User: Which part of the target does this binder cover? The target is a bacterial carrier domain-containing protein, and the binder is a nanobody.
Target sequence: MATELTPTEKIIRDFLLEEILYDKQLADLGPQDLLLENELMDSISIMQTVAFCEQIFEISIPEEELLPDHFENIRAISQLVERQLADKRASQ
Starting binder sequence: QVQLVESGGGSVQPGESLRLSCQASGRSFDTITFAWYRQAPGKQRELVARINVAGITTYGDSAWGRFTISRDNTRNTVYLQMTSLNVEDTAVYYCNGDTPPSIRNGDNAEYWGRGTQVTVSS

Computed backbone of the complex, before any changes:
């Protein structure tokens, strides 16, 4: 039973539940729950999520990373964020 | 709403160390970027140290090499470890917190503590 959210995933989940999906009557959101295929998010909410992640993690998400696969669930978004954090640490 | 309360200030002699603490209450600590600022009499407030949610730190020129910022998310506390203090470090030290504004209501996401005095004199 190793489904506990990482710190990055928890931040993203809380943002989605509180700011994006508050009107969808969701009790919780797991790291692999589908966001795009279930029409929970659209292009506007994706860009809002990108802006949030760029601001709070102090990263830049390149335009070429804005692919559907990277936003299909919380784990995918978190992996994108963690890659940008790793790139930032390597260039310092 | 987040409240920030600093502690650990006091009077010390040059060369000594102090650790400041900033206890945060209210909104989730994990989403806050914290910083320490200081203001000496007659000077502008200046950044001392900053730490984001991923633990990445930034230091002002005056603090470089002598001070360390850290965060403990389990205790909702931010620390400033100050070493090799000198008279020029005498100031009021302020805890600052910053979060992205809420999309739904746009609430202001910047918070300040009341400050704690650090005095370095022989």
């Amino acid at each position: 039973m190793a489904t506990e959210l990482t710190p990055t995933e928890k931040i993203i989940r809380d943002f989605l539940l509180e700011e994006i999906l508050y009107d969808k009557q969701l009790a919780d959101l797991g790291p692999q729950d589908l966001l795009l295929e279930n029409e929970l998010m659209d292009s506007i909410s994706i860009m809002q999520t990108v802006a949030f992640c760029e601001q709070i993690f102090e990263i830049s998400i390149p335009e070429e990373e804005l692919l559907p696969d990277h936003f299909e669930n919380i784990r995918a978004i978190s992996q994108l964020v963690e890659r940008q954090l790793a790139d930032k640490r390597a260039s310092q | 709403q987040v409240q920030l309360v600093e502690s650990g200030g006091g009077s010390v002699q040059p060369g000594e160390s102090l650790r400041l603490s900033c206890q945060a209450s209210g909104r989730s600590f994990d989403t806050i970027t914290f910083a320490w600022y200081r203001q000496a009499p007659g000077k502008q407030r200046e950044l001392v140290a900053r730490i984001n949610v991923a633990g990445i730190t930034t230091y002002g020129d005056s603090a470089w090499g002598r001070f360390t910022i850290s965060r403990d998310n389990t205790r909702n506390t931010v620390y400033l470890q100050m070493t090799s203090l000198n008279v020029e470090d005498t100031a009021v030290y302020y805890c600052n917190g910053d979060t992205p504004p809420s999309i739904r209501n746009g609430d202001n996401a910047e918070y300040w503590g009341r400050g704690t005095q650090v005095t370095v004199s022989s």

Model: It covers a mostly helical surface with three characters. The middle is greasy, built from target residues I11, F15, F52, I56 and F57. One side is acidic, with E18 and E19 next to Y22, and E58 adds a separate negative charge in a loop. Near the end of the chain, L85 sits beside the positive K88 and R89.

In the starting design, CDR1 places T31 on I56. In CDR2, R50 forms a salt bridge with E58, N52 hydrogen-bonds to E58, V53 rests on the greasy middle, and A54 touches L85 while its backbone bonds to R89. In CDR3, P100 covers F52, Q55 and I56, S102 and the backbone of I103 bond to E19, I103 also reaches F15 and Q48, and R104 lies against E19 and Y22. Binder numbers simply count along the chain.

All of this, the structures and the binding outcomes alike, is calculated; none of it has been measured.

User: Trial 1 is I56->T/R104->W, one swap in CDR2 and one in CDR3 of the binder. What happens?

Model: The pair is predicted to be severely damaging, so the starting design remains the current lead. Before the swaps, the binder's I56 makes only slight contact with L85, K88 and R89, while R104 bonds to E19 through its backbone and lies against E19 and Y22. The model can't place the new side chains reliably, so their contacts can't be read. One possible factor is that tryptophan gives up arginine's positive charge beside an acidic patch, but the trial can't divide the blame between the two swaps.

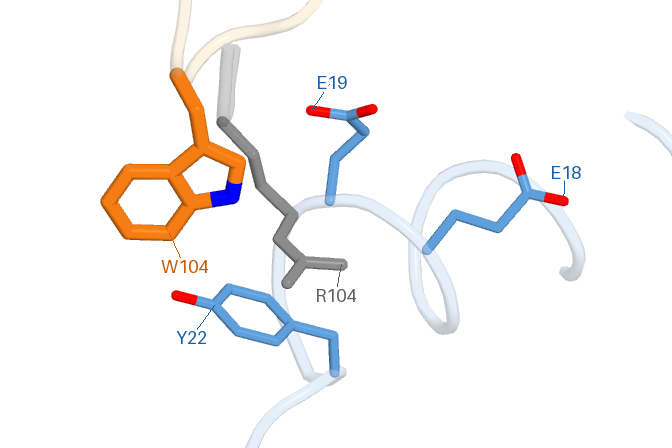
Close-up of R104->W, with the old side chain in gray, the new one in orange and target residues E18, E19 and Y22 in blue. Each close-up shows one of several predicted models, with close polar atoms joined by dashes; the description keeps to bonds found in a majority of the models.

User: Trial 2 returns to position 56 with I56->D/T99->P. The second swap is in CDR3. How does it do?

Model: Predicted affinity increases, and this version becomes the current lead. The old I56 offers a greasy side chain to a region containing K88 and R89; D56 forms a salt bridge with R89. That pairing of opposite charges probably helps. T99 only grazes Q55, and P99 has no steady contact of its own. Nearby, T31 now reaches I11 and P101 reaches Q55, while P100 lets go of Q55. Since the swaps arrive together, T99->P may contribute too.

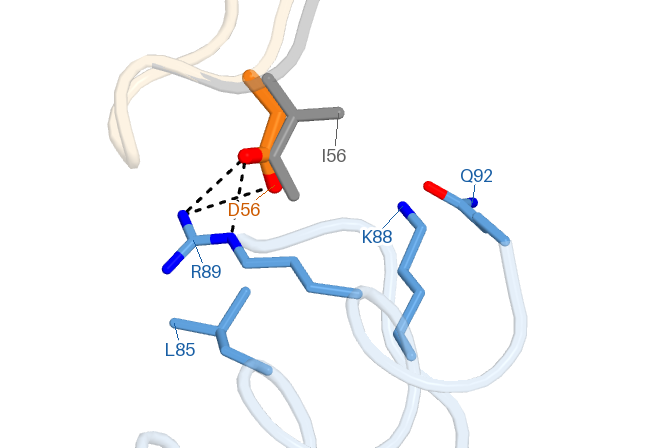
Close-up of I56->D beside target residues L85, K88, R89 and Q92.

User: Trial 3 takes the current lead and makes A54->M in CDR2. Does a longer side chain suit that spot?

Model: Not according to the model: predicted binding is reduced, and the current lead stays. A54 is small, touches L85 and bonds to R89 through its backbone. M54 keeps L85 and adds F57, but the backbone bond disappears. T31 also loses I11, P101 loses Q55, and D30 ends up near D14, a target residue of the same charge. The likely reason is size: the larger side chain gains some greasy contact at the expense of its surroundings.

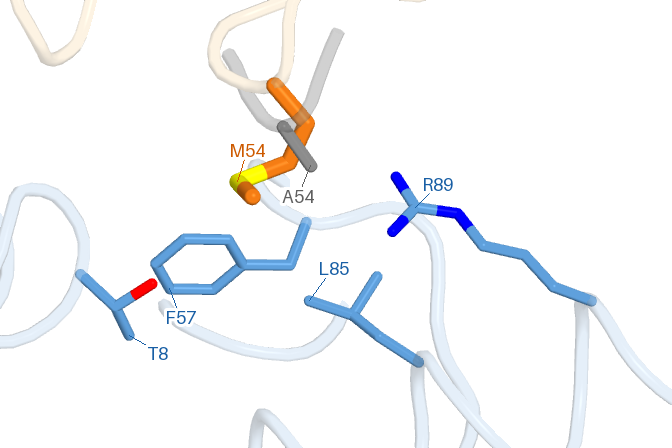
Close-up of A54->M with target residues T8, F57, L85 and R89.

User: Trial 4 is D30->N/R104->N, joining CDR1 and CDR3. What is the verdict?

Model: This pair gives a predicted loss, and the current lead is kept. D30 has only a slight contact with I11, and N30 has the same. More changes at 104. In the current lead, the R104 side chain bonds to the backbone of E18, its own backbone bonds to E19, and it lies against E19 and Y22. N104 bonds through its side chain to the backbone of E19 and still meets Y22, but loses the rest. Asparagine's shorter, uncharged side chain may cover this acidic corner less well, though D30->N could share the cost.

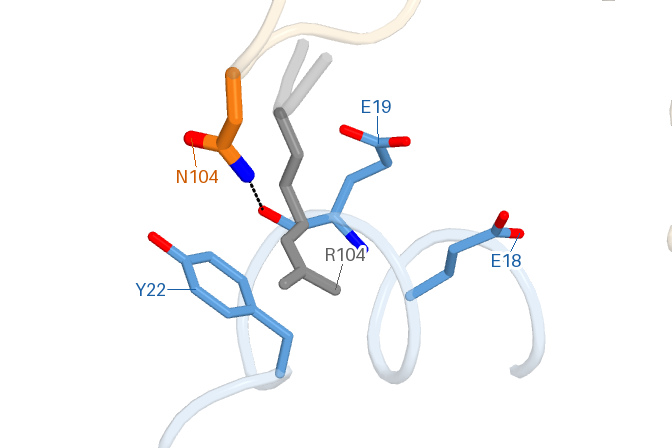
Close-up of R104->N with target residues E18, E19 and Y22.

User: Trial 5 combines A54->M with S102->L in CDR3. What does the pair do?

Model: It is predicted to be damaging, and the current lead doesn't change. M54 again touches F57 and L85 without the backbone bond to R89. At 102, serine's hydrogen bond to E19 gives way to leucine merely resting against E19. A greasy side chain can't replace a polar bond to a charged residue, which may add to the harm. Still, A54->M is already unfavorable alone in trial 3, so the share due to S102->L is unknown.

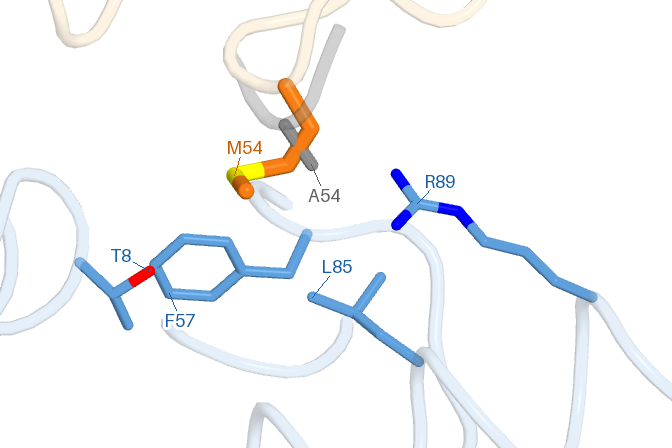
Close-up of A54->M, the CDR2 half of the pair, with target residues T8, F57, L85 and R89.

User: Trial 6 is N52->Q/D56->N, both in CDR2. These look like modest changes. Are they?

Model: They are modest on paper only: predicted affinity drops sharply, and the current lead stands. N52 bonds to E58 and lies against it, while D56 holds its salt bridge with R89. With both swapped, the model offers no dependable placement for either new side chain. Asparagine has no charge, so N56 can't keep the salt bridge, which is a plausible part of the loss. Whether the longer Q52 also hurts can't be separated out.

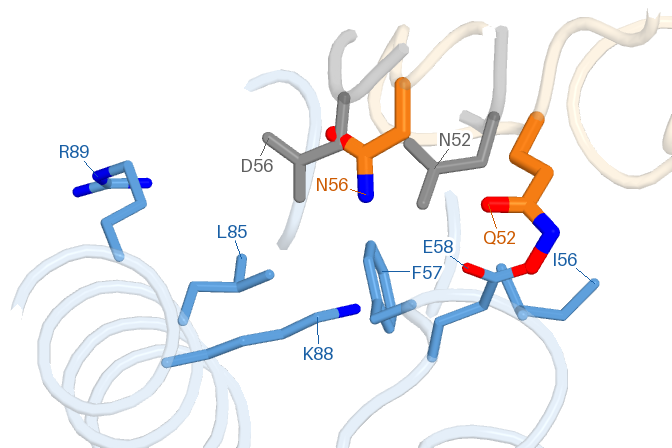
Close-up of N52->Q/D56->N near target residues I56, F57, E58, L85, K88 and R89.

User: Trial 7 tests R104->V by itself. What does CDR3 lose or gain?

Model: Almost nothing, it seems: predicted binding is unchanged, and with no gain to carry forward, the current lead stays. The arginine side chain's bond to the backbone of E18 goes. V104 keeps the backbone bond to E19 and the contacts with E19 and Y22. Those retained contacts may be why the swap is tolerated, and they suggest that the bond to E18 isn't essential.

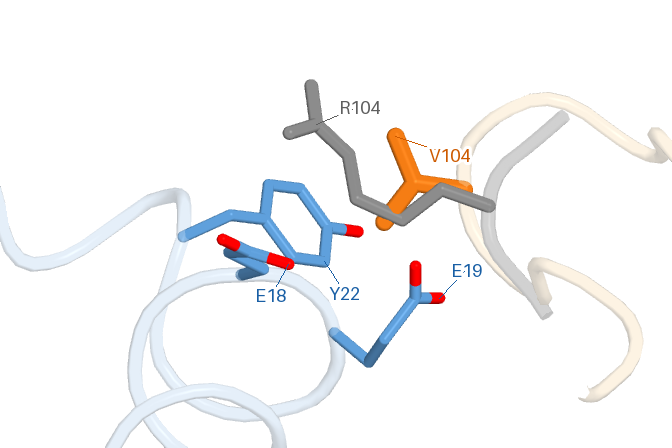
Close-up of R104->V with target residues E18, E19 and Y22.

User: Trial 8 is R50->W in CDR2. Can a large aromatic side chain stand in for arginine here?

Model: The model says no, with a large predicted loss, so the current lead remains. R50 makes a salt bridge with E58 on the target. W50 has no confident placement, so its own contacts are unknown. What is certain is that tryptophan carries no positive charge to pair with E58, and that is the likeliest reason for the drop.

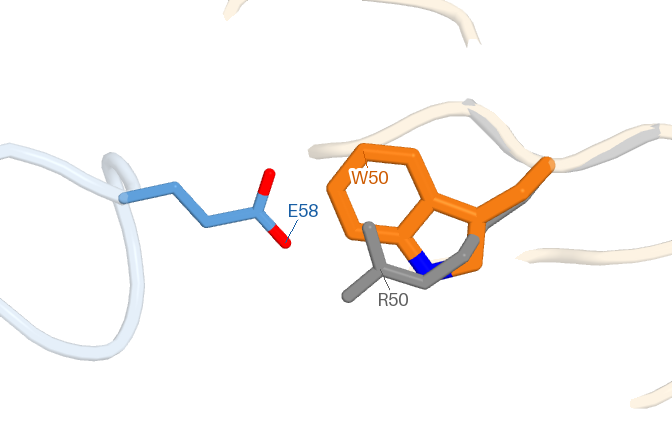
Close-up of R50->W laid onto the earlier design's pose, with target residue E58.

User: Trial 9 is I103->Y in CDR3. How does tyrosine compare with isoleucine?

Model: Predicted affinity is lower, and the current lead holds. This one is puzzling. I103 touches F15 and Q48 and bonds to E19 through its backbone. Y103 keeps all of that, and its side chain adds a bond to the backbone of Q48. The contacts don't explain the loss; an extra hydrogen bond doesn't guarantee a better prediction.

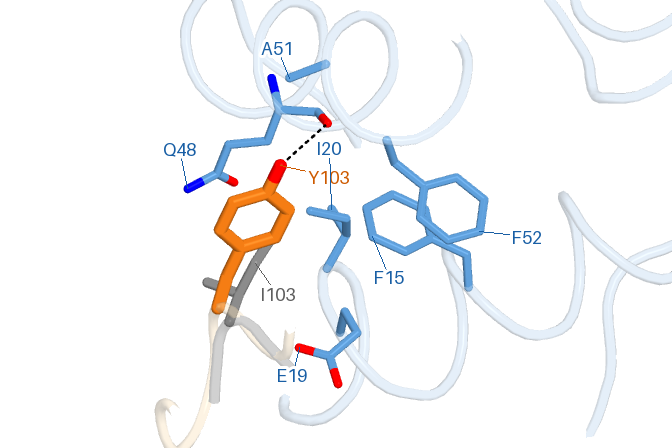
Close-up of I103->Y among target residues F15, E19, I20, Q48, A51 and F52.

User: Trial 10 goes back to position 104 with R104->Y. Does tyrosine fare like valine?

Model: No, this swap is predicted to be damaging, and the current lead is retained. Y104 keeps the backbone bond to E19 and the contact with Y22, but loses the side-chain bond to the backbone of E18 and the contact with E19. Valine also loses the E18 bond, at no predicted cost, so the weaker cover over E19 is the more likely reason here.

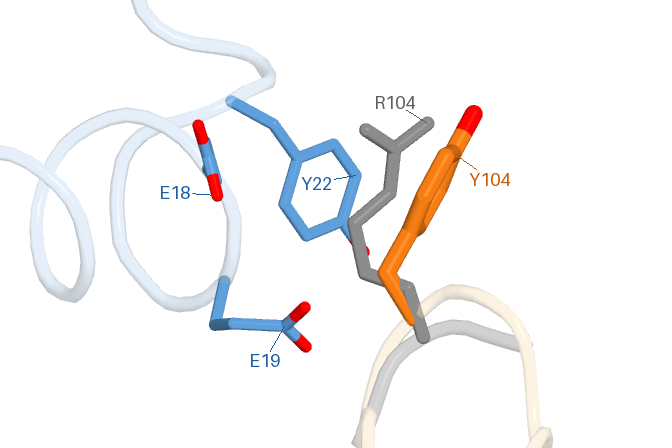
Close-up of R104->Y with target residues E18, E19 and Y22.

User: Trial 11 is V53->S/A54->F, two neighbors in CDR2. What comes of it?

Model: The outcome is a large predicted loss, leaving the current lead in place. V53 sits against I11, I56 and F57 in the greasy middle, and A54 touches L85 while its backbone bonds to R89. Neither replacement has a trustworthy pose. Serine is smaller and more polar than valine, and phenylalanine is far bulkier than alanine, so both may suit their places poorly. The trial can't say which matters more.

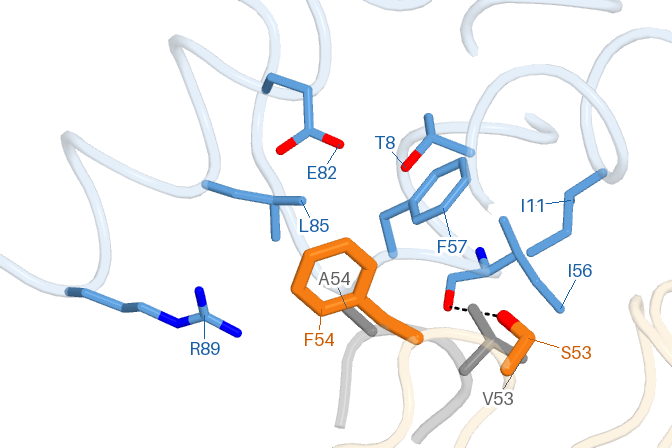
Close-up of V53->S/A54->F near target residues T8, I11, I56, F57, E82, L85 and R89.

User: Trial 12 is P100->L in CDR3. Is one greasy residue as good as another?

Model: Here it isn't: predicted binding is reduced, and the current lead stays. P100 touches F52 and I56, and L100 touches the same two residues. The listed contacts therefore give no reason for the loss. Proline is the more rigid residue, which could matter to the loop, but nothing here tests that.

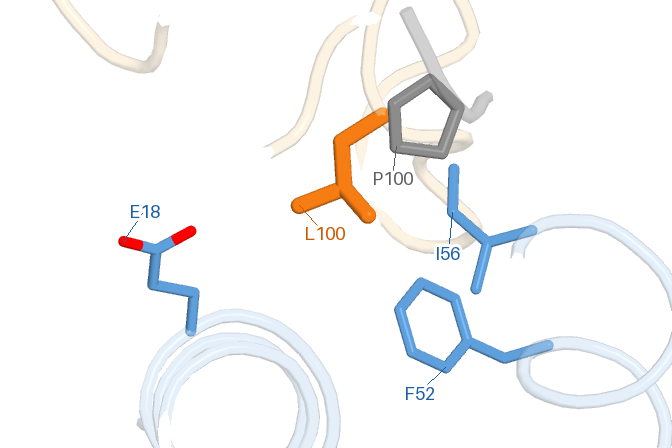
Close-up of P100->L with target residues E18, F52 and I56.

User: Trial 13 is D56->Y in CDR2. Can tyrosine make up for the aspartate?

Model: Not fully, as the swap brings a predicted loss and the current lead is unchanged. D56 has its salt bridge with R89. Y56 touches L85, K88 and R89, and its side chain bonds to the backbone of L85, yet the salt bridge is gone and so is A54's backbone bond to R89. More contact probably doesn't repay the lost pairing of charges.

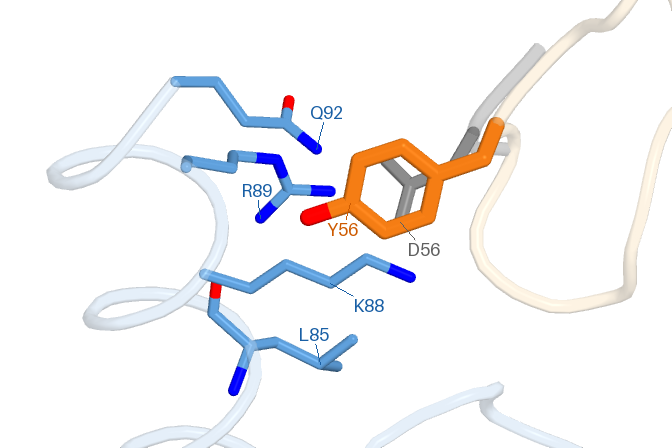
Close-up of D56->Y with target residues L85, K88, R89 and Q92.

User: Trial 14 is T31->I in CDR1. What does that do?

Model: It is predicted to be advantageous, and T31->I joins the current lead. Both T31 and I31 rest on I11, so the list of contacts barely helps. Isoleucine is greasier than threonine, though, and the neighboring target surface is greasy too, which is a reasonable explanation. As a lone swap, it can take the credit for this gain.

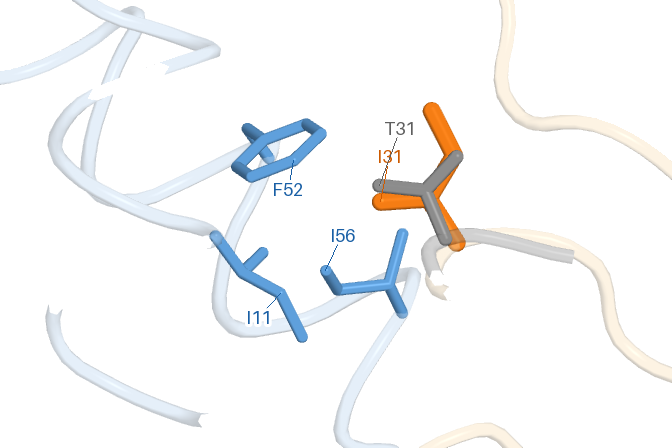
Close-up of T31->I with target residues I11, F52 and I56.

User: Trial 15 builds on that with S28->R/A109->G, in CDR1 and CDR3. How does it turn out?

Model: Predicted affinity is higher, and both swaps enter the current lead. S28 has no steady contact with the target, whereas R28 forms a salt bridge with E18. A positive side chain facing an acidic one is the likely benefit. D30 also settles on I11 and I31 reaches F52, while P101 loses Q55. Neither A109 nor G109 steadily touches the target, but the swaps weren't separated, so a contribution from glycine can't be excluded.

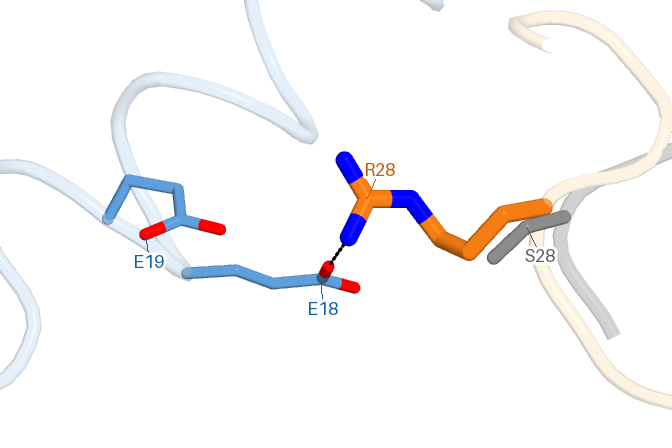
Close-up of S28->R with target residues E18 and E19.

User: Trial 16 is D56->Y/R104->H, made on this newer lead. What is the result?

Model: Predicted binding is strongly reduced, and the current lead stays. Y56 touches K88 and R89 and bonds to R89, but the salt bridge is lost, as is A54's backbone bond to R89. H104 keeps the backbone bond to E19 and the contacts with E19 and Y22, and its side chain bonds to Y22 and to the backbone of E19. D56->Y is already unfavorable alone in trial 13, so losing the charge pair is a likely part of the problem. The role of histidine remains unclear.

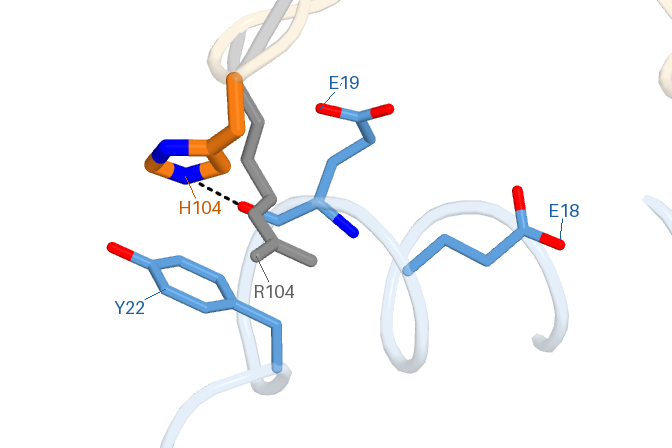
Close-up of R104->H with target residues E18, E19 and Y22.

User: So which design finishes on top?

Model: The lead from trial 15 does. It carries S28->R, T31->I, I56->D, T99->P and A109->G, and its predicted affinity is far higher than the starting design's.
Final binder sequence: QVQLVESGGGSVQPGESLRLSCQASGRRFDIITFAWYRQAPGKQRELVARINVAGDTTYGDSAWGRFTISRDNTRNTVYLQMTSLNVEDTAVYYCNGDPPPSIRNGDNGEYWGRGTQVTVSS

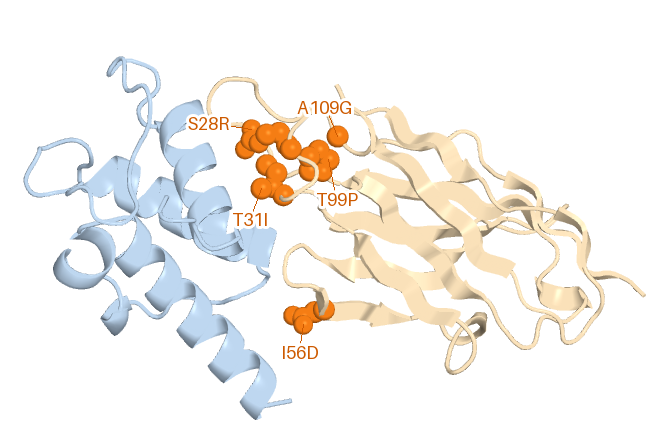
The whole final complex, with the target in pale blue, the binder in pale orange and the side chains that differ from the start as orange spheres.

User: What, then, does this target want from a binder?

Model: The predictions favor matching each part of the surface in kind. Facing E58, they favor a positive side chain at 50, since R50->W is costly, with N52 bonding alongside. Facing R89, they favor a negative one at 56: aspartate arrives with a gain, though alongside T99->P, and tyrosine alone is worse. Facing E18, arginine at 28 looks useful, with the caveat that A109->G came with it.

Over the greasy middle, isoleucine at 31 is favored over threonine, and V53 and P100 are best left alone, although V53 was tested only alongside A54->F. I103 is also better kept than changed to tyrosine. Position 54 calls for something small, as methionine alone is unfavorable. S102, with its bond to E19, is a sensible one to keep, though its swap was never tested alone.

Position 104 is more forgiving: valine matches arginine, but tyrosine is worse, and asparagine, tryptophan and histidine appear only in losing pairs. The main things to avoid are giving up a charge pair for bulk or greasy contact, crowding position 54, and assuming that more contacts mean stronger predicted binding.